# Side-chain swaps in a minibinder against ribonuclease VapC

This site on the bacterial ribonuclease VapC poses a problem of mixed chemistry. Clustered aspartates, arginines and nonpolar side chains share one surface, so a binder has to accommodate both signs of charge while displacing water from its partner.

The target sequence is: MKLPDTNLLVYSVNASSPFHSAAKAWLADAFAASGGVAFAWNALIGFVRIATHPRAMQSPLTVSDATGMVDEWLSQPRAVVVNPGPHHADVLFKLLLQCGTGGNLTNDAHLAALAVEHSATVGTFDRDFLKFKGVQIDLLTRPDSSKFPS

The starting design, a helical minibinder of 90 residues, is: SKIREKLRKKVIKLLKKYYPKVSEEDIKEFVDQNMDAIFNAKADEALDIKQVFVVKLMEKDIDFGDDPEKSKKFVEKLKKELEEAEKEMQ

Predicted complex (target, then binder):
Amino acid sequence: MKLPDTNLLVYSVNASSPFHSAAKAWLADAFAASGGVAFAWNALIGFVRIATHPRAMQSPLTVSDATGMVDEWLSQPRAVVVNPGPHHADVLFKLLLQCGTGGNLTNDAHLAALAVEHSATVGTFDRDFLKFKGVQIDLLTRPDSSKFPS
Amino acid sequence: SKIREKLRKKVIKLLKKYYPKVSEEDIKEFVDQNMDAIFNAKADEALDIKQVFVVKLMEKDIDFGDDPEKSKKFVEKLKKELEEAEKEMQ
């Protein structure tokens, strides 16, 4: 089961980004996999917020376009929404305590806890996820820099 | 290398100047996590570096201000620093 982070979703719709091809390929592979794709509302809300924001996006999506993308993802046959289970607090607090800090890592820890609870691998460009012990991470990077389109 | 460390220090200084609400620790962490991409970036990829930074800040609910002119000036200055680093490597 694959769980896309907010940044991956943003880059998957931003065709001008150098991260677009990696994000799009990862998401396509996740939808094709028999294990399915997990969506967390925290990541989906983050996607809508960022994708419509003129400070983050050169050409921001309209609310209609951004919500249309979410509808399309959630309509996929193997798409599932994942929610906190009865032990979410135990998992989340363990992740936060092992890092020794909350603050900027709090949203990441929530997504990581959902991934642990649902046996999912987090797809992300954010190396901060490597700070969480016992979380399966697909860390994406730009395509090989020697092969960037010029 | 000396060129890589010089560029790292300049990018941190630019981010501190144009994003003064963001903590130095968060700026340093961003630069260190992305240093390979920054060092290998073409000058016309300066906008992409800014987008990665802003997306990370928003994803983490970090306030970075609301002045679009500062963002534009940061990209212009970063482009020049990437050009200078490219020339030093030749």

All structures and outcomes here are computed rather than measured, and real binding may differ. The binder meets the target mainly through its third helix and the loop that follows, with helix 2 alongside. Each variant is made from, and compared with, the current lead, which at first is the starting design.

1. The first variant combines valine 55 to leucine, methionine 58 to glutamate and aspartate 61 to tryptophan. On helix 3, the valine rests against target Asn7 and Ile50, and the methionine against Ile50 and His53; the loop aspartate pairs with target Arg49 and hydrogen-bonds to Asn107. Predicted binding is reduced. The leucine reaches target Val10 and Tyr11, the glutamate pairs with Arg49 and Arg55 but leaves His53, and the tryptophan simply lies against Arg49. Hydrogen bonds to target Arg55 and Ala56 also disappear, but no single swap can be blamed.

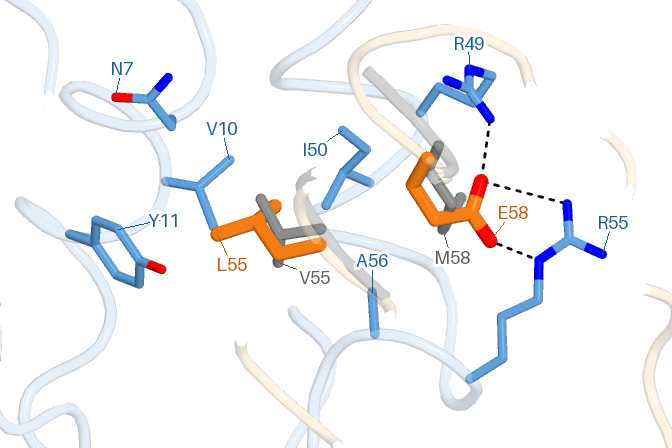
Methionine 58 to glutamate and valine 55 to leucine, with old side chains gray, new ones orange and target residues, including Tyr11, Arg49, Ile50 and Arg55, blue. Here and below, any dashes link polar atoms that lie close in one sampled model; the discussion ignores those that don't recur across predictions.

2. Phenylalanine 64 to tyrosine adds a hydroxyl to a loop residue that leans on target Arg55. The calculation has no real preference. The tyrosine only grazes target His53, while binder Asp66 forms a salt bridge with Arg55, perhaps making up for the lost packing.

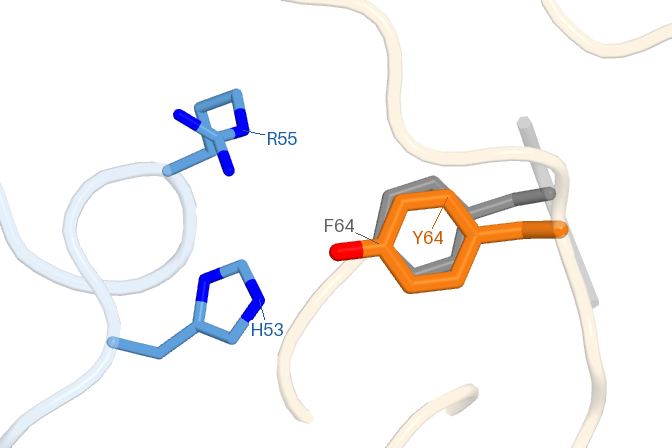
Phenylalanine 64 to tyrosine, with target His53 and Arg55.

3. Lysine 60 to asparagine alters the end of helix 3, where the lysine lies along target Asn104 and forms salt bridges with Asp108, Asp126 and Asp128. The swap is predicted to impair binding severely. Asparagine keeps only the Asn104 contact, and binder Asp61 loses its hydrogen bond to target Asn107. A short, neutral amide probably cannot reach and satisfy the acidic cluster.

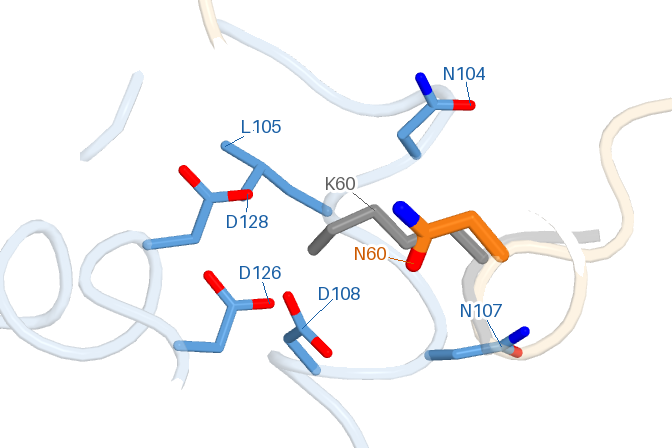
Lysine 60 to asparagine, near target Asn104, Asp108, Asp126 and Asp128.

4. Lysine 60 to leucine replaces the same salt-bridging side chain with a hydrocarbon. This is strongly disfavored by the calculation. No reliable binding arrangement emerges, so new contacts cannot be described, but leucine presumably offers the target's carboxylates nothing in exchange for their water.

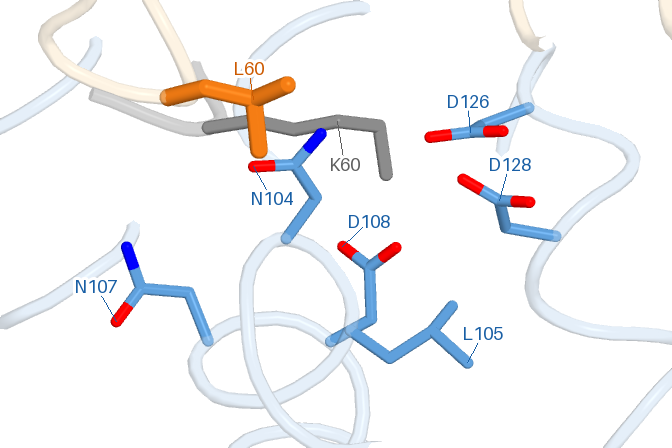
Lysine 60 to leucine, with target Asn104, Asp108, Asp126 and Asp128.

5. Lysine 60 to histidine puts an imidazole where the amine meets those aspartates. Predicted binding is essentially unchanged. The ring sits against target Asn104 and Asp108 and hydrogen-bonds to the latter. Direct polar contact with the cluster may therefore suffice, even without lysine's salt bridges. The current lead keeps lysine.

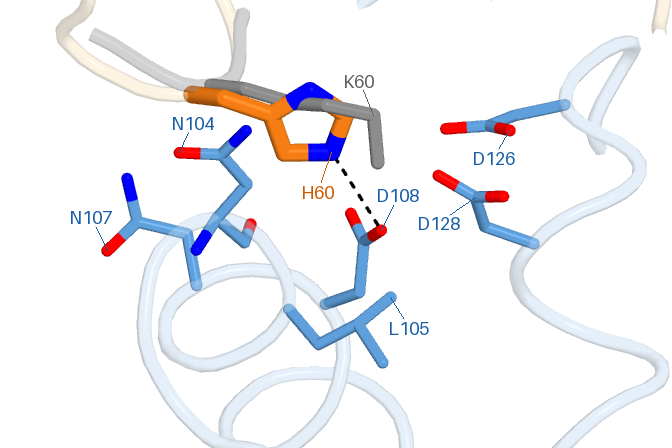
Lysine 60 to histidine, among target Asn104, Asp108 and their neighbors.

6. Aspartate 26 to alanine removes a helix 2 carboxylate that hydrogen-bonds to target Asn104. It is expected neither to help nor to hurt. Alanine hardly reaches Asn104, suggesting that this bond is worth little more than one to water.

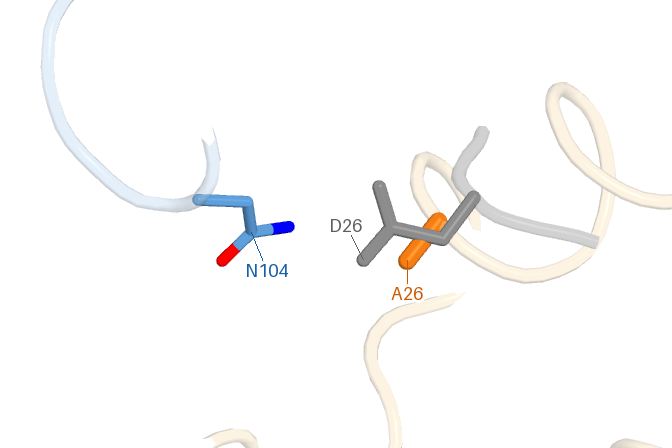
Aspartate 26 to alanine, beside target Asn104.

7. Aspartate 61 to threonine changes the loop residue that links target Arg49 and Asn107. Predicted binding stays about level. Threonine only brushes both partners, so the aspartate's salt bridge and hydrogen bond appear dispensable.

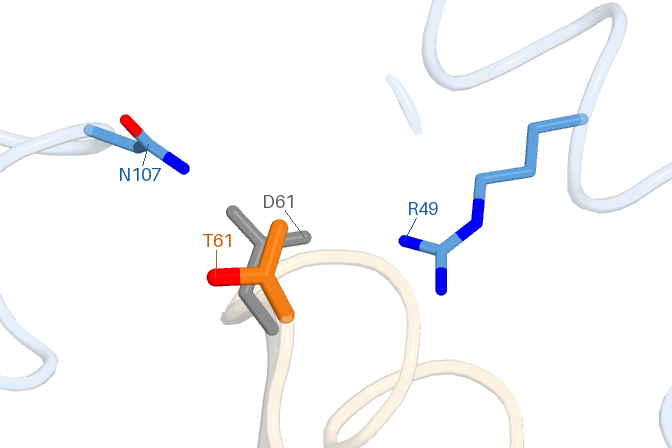
Aspartate 61 to threonine, with target Arg49 and Asn107.

8. Methionine 58 to aspartate shortens and charges the side chain that covers target Ile50 and His53. The variant is predicted to bind far more weakly. Its placement on the target is too uncertain to read contacts from; a likely cause is the loss of nonpolar packing, compounded by the cost of burying a carboxylate.

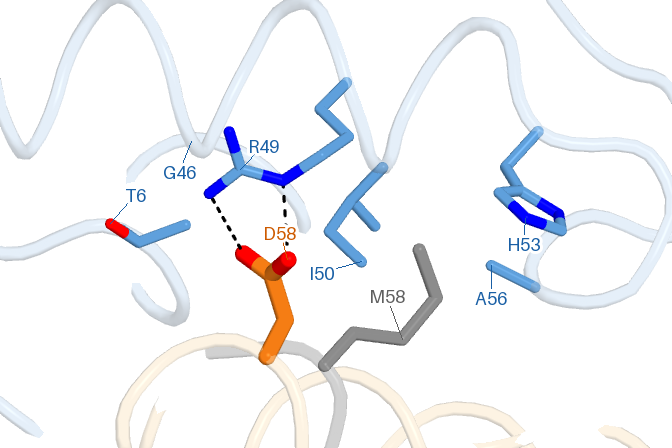
Methionine 58 to aspartate, near target Arg49, Ile50 and His53.

9. Alanine 37 to leucine enlarges a helix 2 residue that makes only glancing contact with target Arg142. Predicted binding is greatly improved, and this variant becomes the current lead. Leucine settles against target Phe19, probably burying nonpolar surface that a methyl group cannot reach. Elsewhere, binder Val54 and Asp66 gain contacts with target Arg55, while some hydrogen bonds involving backbone atoms lapse.

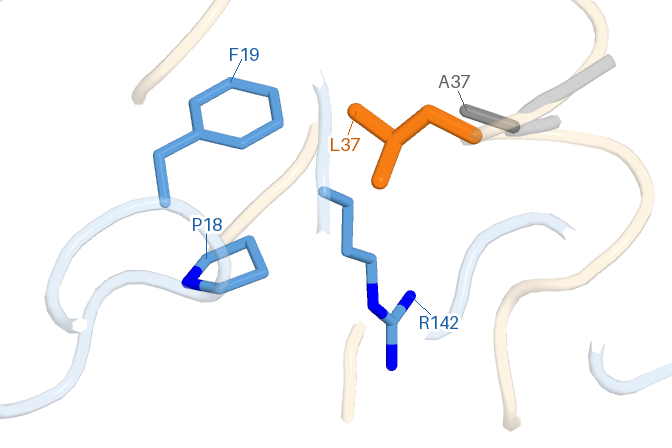
Alanine 37 to leucine, with target Pro18, Phe19 and Arg142.

10. Methionine 58 to tyrosine brings a ring into the space where methionine now touches target Arg49, Ile50 and His53. The swap is expected to hurt badly. Tyrosine still contacts Ile50 and His53 and even hydrogen-bonds to the histidine, but binder Lys50 and Val54 lose contacts with target Arg55, and binder Val55 with target Asn7. The rigid ring may prevent helix 3 from seating as it does with flexible methionine.

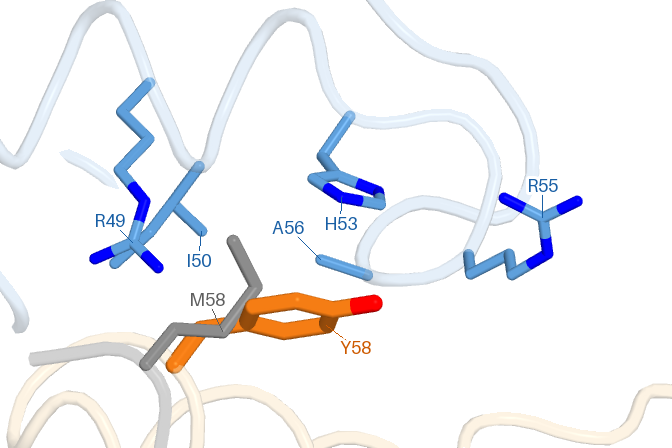
Methionine 58 to tyrosine, among target Arg49, Ile50, His53, Arg55 and Ala56.

11. Asparagine 40 to serine trims a helix 2 residue with no lasting partner on the target. The calculation rates the two about equally. Serine gains a hydrogen bond to target Arg142, which lies in a loop and may be too mobile to contribute much.

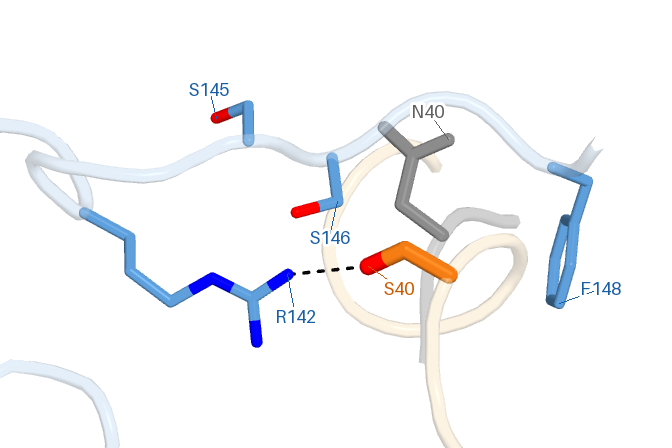
Asparagine 40 to serine, near target Arg142, Ser146 and Phe148.

12. Proline 68 to glutamate changes a helix 4 residue resting on target Arg55. There is little effect on predicted binding. Glutamate touches the arginine without forming a salt bridge, so merely placing an opposite charge nearby seems insufficient.

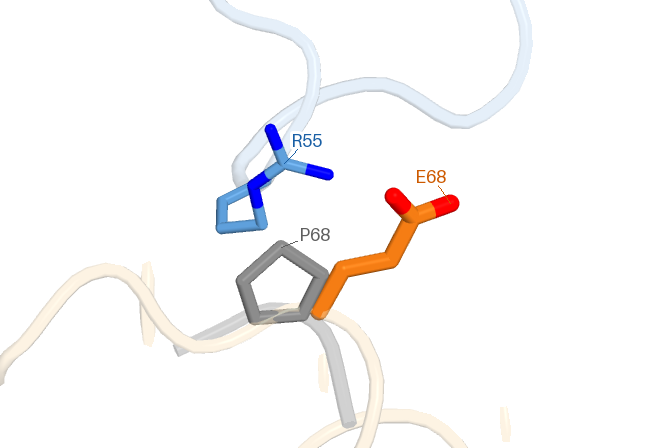
Proline 68 to glutamate, beside target Arg55.

13. Serine 71 to aspartate places an acid one turn farther along helix 4, where serine scarcely meets target Arg55. This is predicted to improve binding, and it joins Leu37 in the current lead. Aspartate forms a salt bridge with Arg55 as binder Asp66 gives up its own, and the backbone of binder Gly65 regains a hydrogen bond to that arginine. Position 71 probably offers better geometry for holding the guanidinium group.

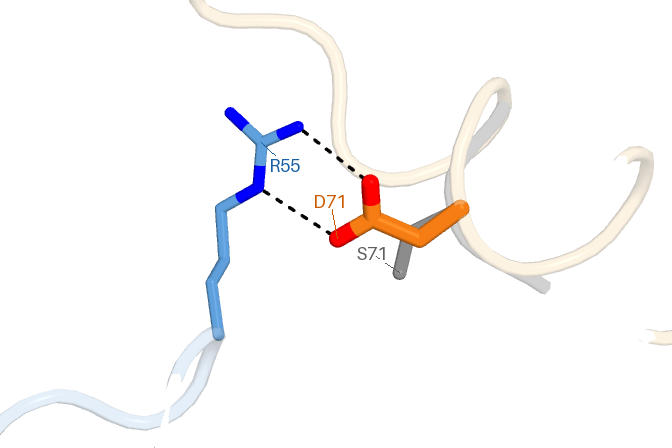
Serine 71 to aspartate, beside target Arg55.

14. Lysine 42 to glutamine removes a charge from the loop before helix 3, at a position with no consistent target contact. Predicted binding is much the same. Glutamine finds no partner either, as expected of a residue left in solvent.

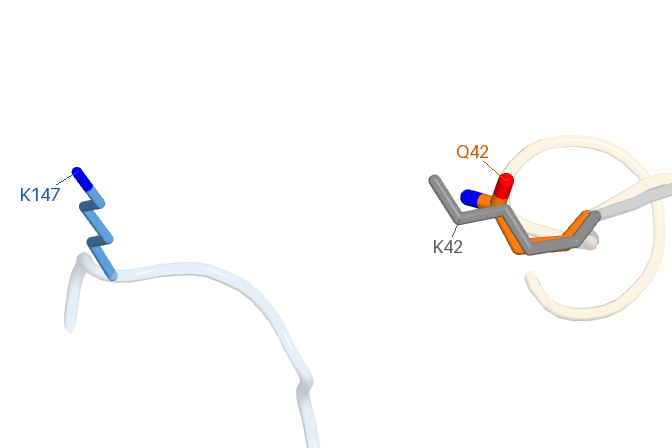
Lysine 42 to glutamine, with target Lys147.

15. Methionine 89 to arginine adds a charge at the far end of helix 4, where methionine has no stable hold on the target. The calculation is indifferent. Arginine likewise stays unengaged, and binder Gln51 loses its packing against target Ala56 at no evident cost.

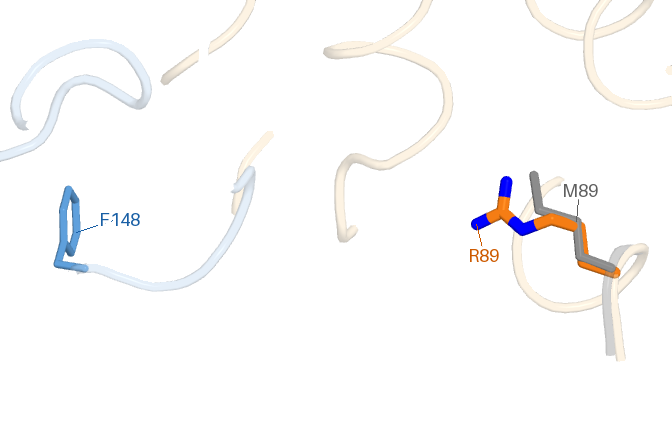
Methionine 89 to arginine, with target Phe148.

16. Glutamate 29 to aspartate, aspartate 48 to glycine and glutamine 51 to glutamate come together. On helix 2, Glu29 pairs with target Lys131 but sits near the like-charged Asp128; on helix 3, Asp48 touches target Pro18, and Gln51 touches target Ala56 and Gln58. The variant is predicted to bind more tightly, and all three swaps pass into the current lead. Binder Glu51 hydrogen-bonds to target Asn14 and the backbone of Gln58 while lying against Ala56 and Met57. Binder Gly48 nearly leaves the proline, and Asp29 loses the salt bridge yet stays near target Asp128. Binder Gln33, Leu37 and Glu45 also pick up contacts with target Arg127, Phe19 and Arg142, respectively. The bonds at position 51 are a plausible contributor, but the swaps' effects cannot be separated.

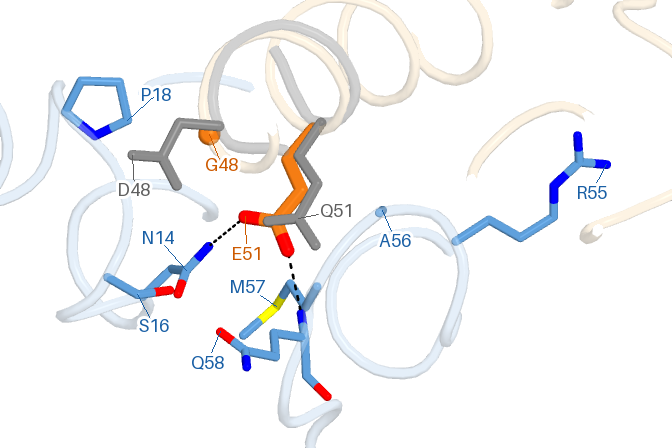
Glutamine 51 to glutamate and aspartate 48 to glycine, with target Asn14, Pro18, Ala56, Met57 and Gln58.

17. Aspartate 67 to tyrosine changes a loop residue whose backbone hydrogen-bonds to target Arg55. Predicted binding hardly moves, and the aspartate stays. Tyrosine makes only marginal contact with the arginine, which may already be adequately held by its other partners.

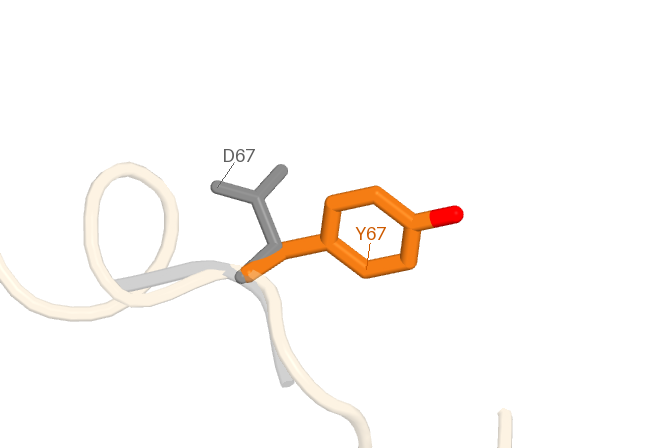
Aspartate 67 to tyrosine, with no target residue near enough to be drawn.

The best design overall is variant 16, which carries Asp29, Leu37, Gly48, Glu51 and Asp71. It is predicted to bind far more tightly than the starting design, and its interface is modelled with confidence.

Its sequence is: SKIREKLRKKVIKLLKKYYPKVSEEDIKDFVDQNMDLIFNAKADEALGIKEVFVVKLMEKDIDFGDDPEKDKKFVEKLKKELEEAEKEMQ

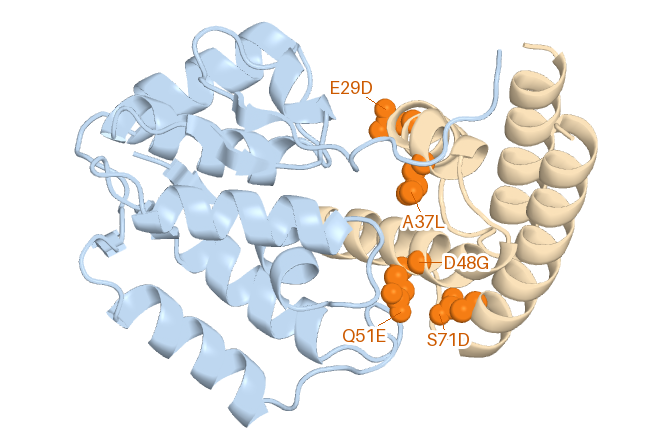
The whole final complex, with the target pale blue, the binder pale orange and side chains that differ from the start as orange spheres.

The predictions favor a binder anchored through helix 3. Position 60 needs a side chain that engages the target's acidic cluster around Asp108: lysine serves, and histidine does about as well. Position 58 is best served, among the residues tried, by flexible, nonpolar methionine against target Ile50 and His53. Around these anchors, the calculation favors leucine at 37 against target Phe19 and aspartate at 71 paired with target Arg55. Glutamate at 51, near target Asn14, is favored in company with binder Asp29 and Gly48.

The single swaps tried at binder positions 26, 40, 42, 61, 64, 67, 68 and 89 make little predicted difference, even where a hydrogen bond comes or goes. The choices to avoid, by the same predictions, are asparagine or leucine at 60, a short acid or a bulky ring at 58, and the combination of Leu55, Glu58 and Trp61 in the binder.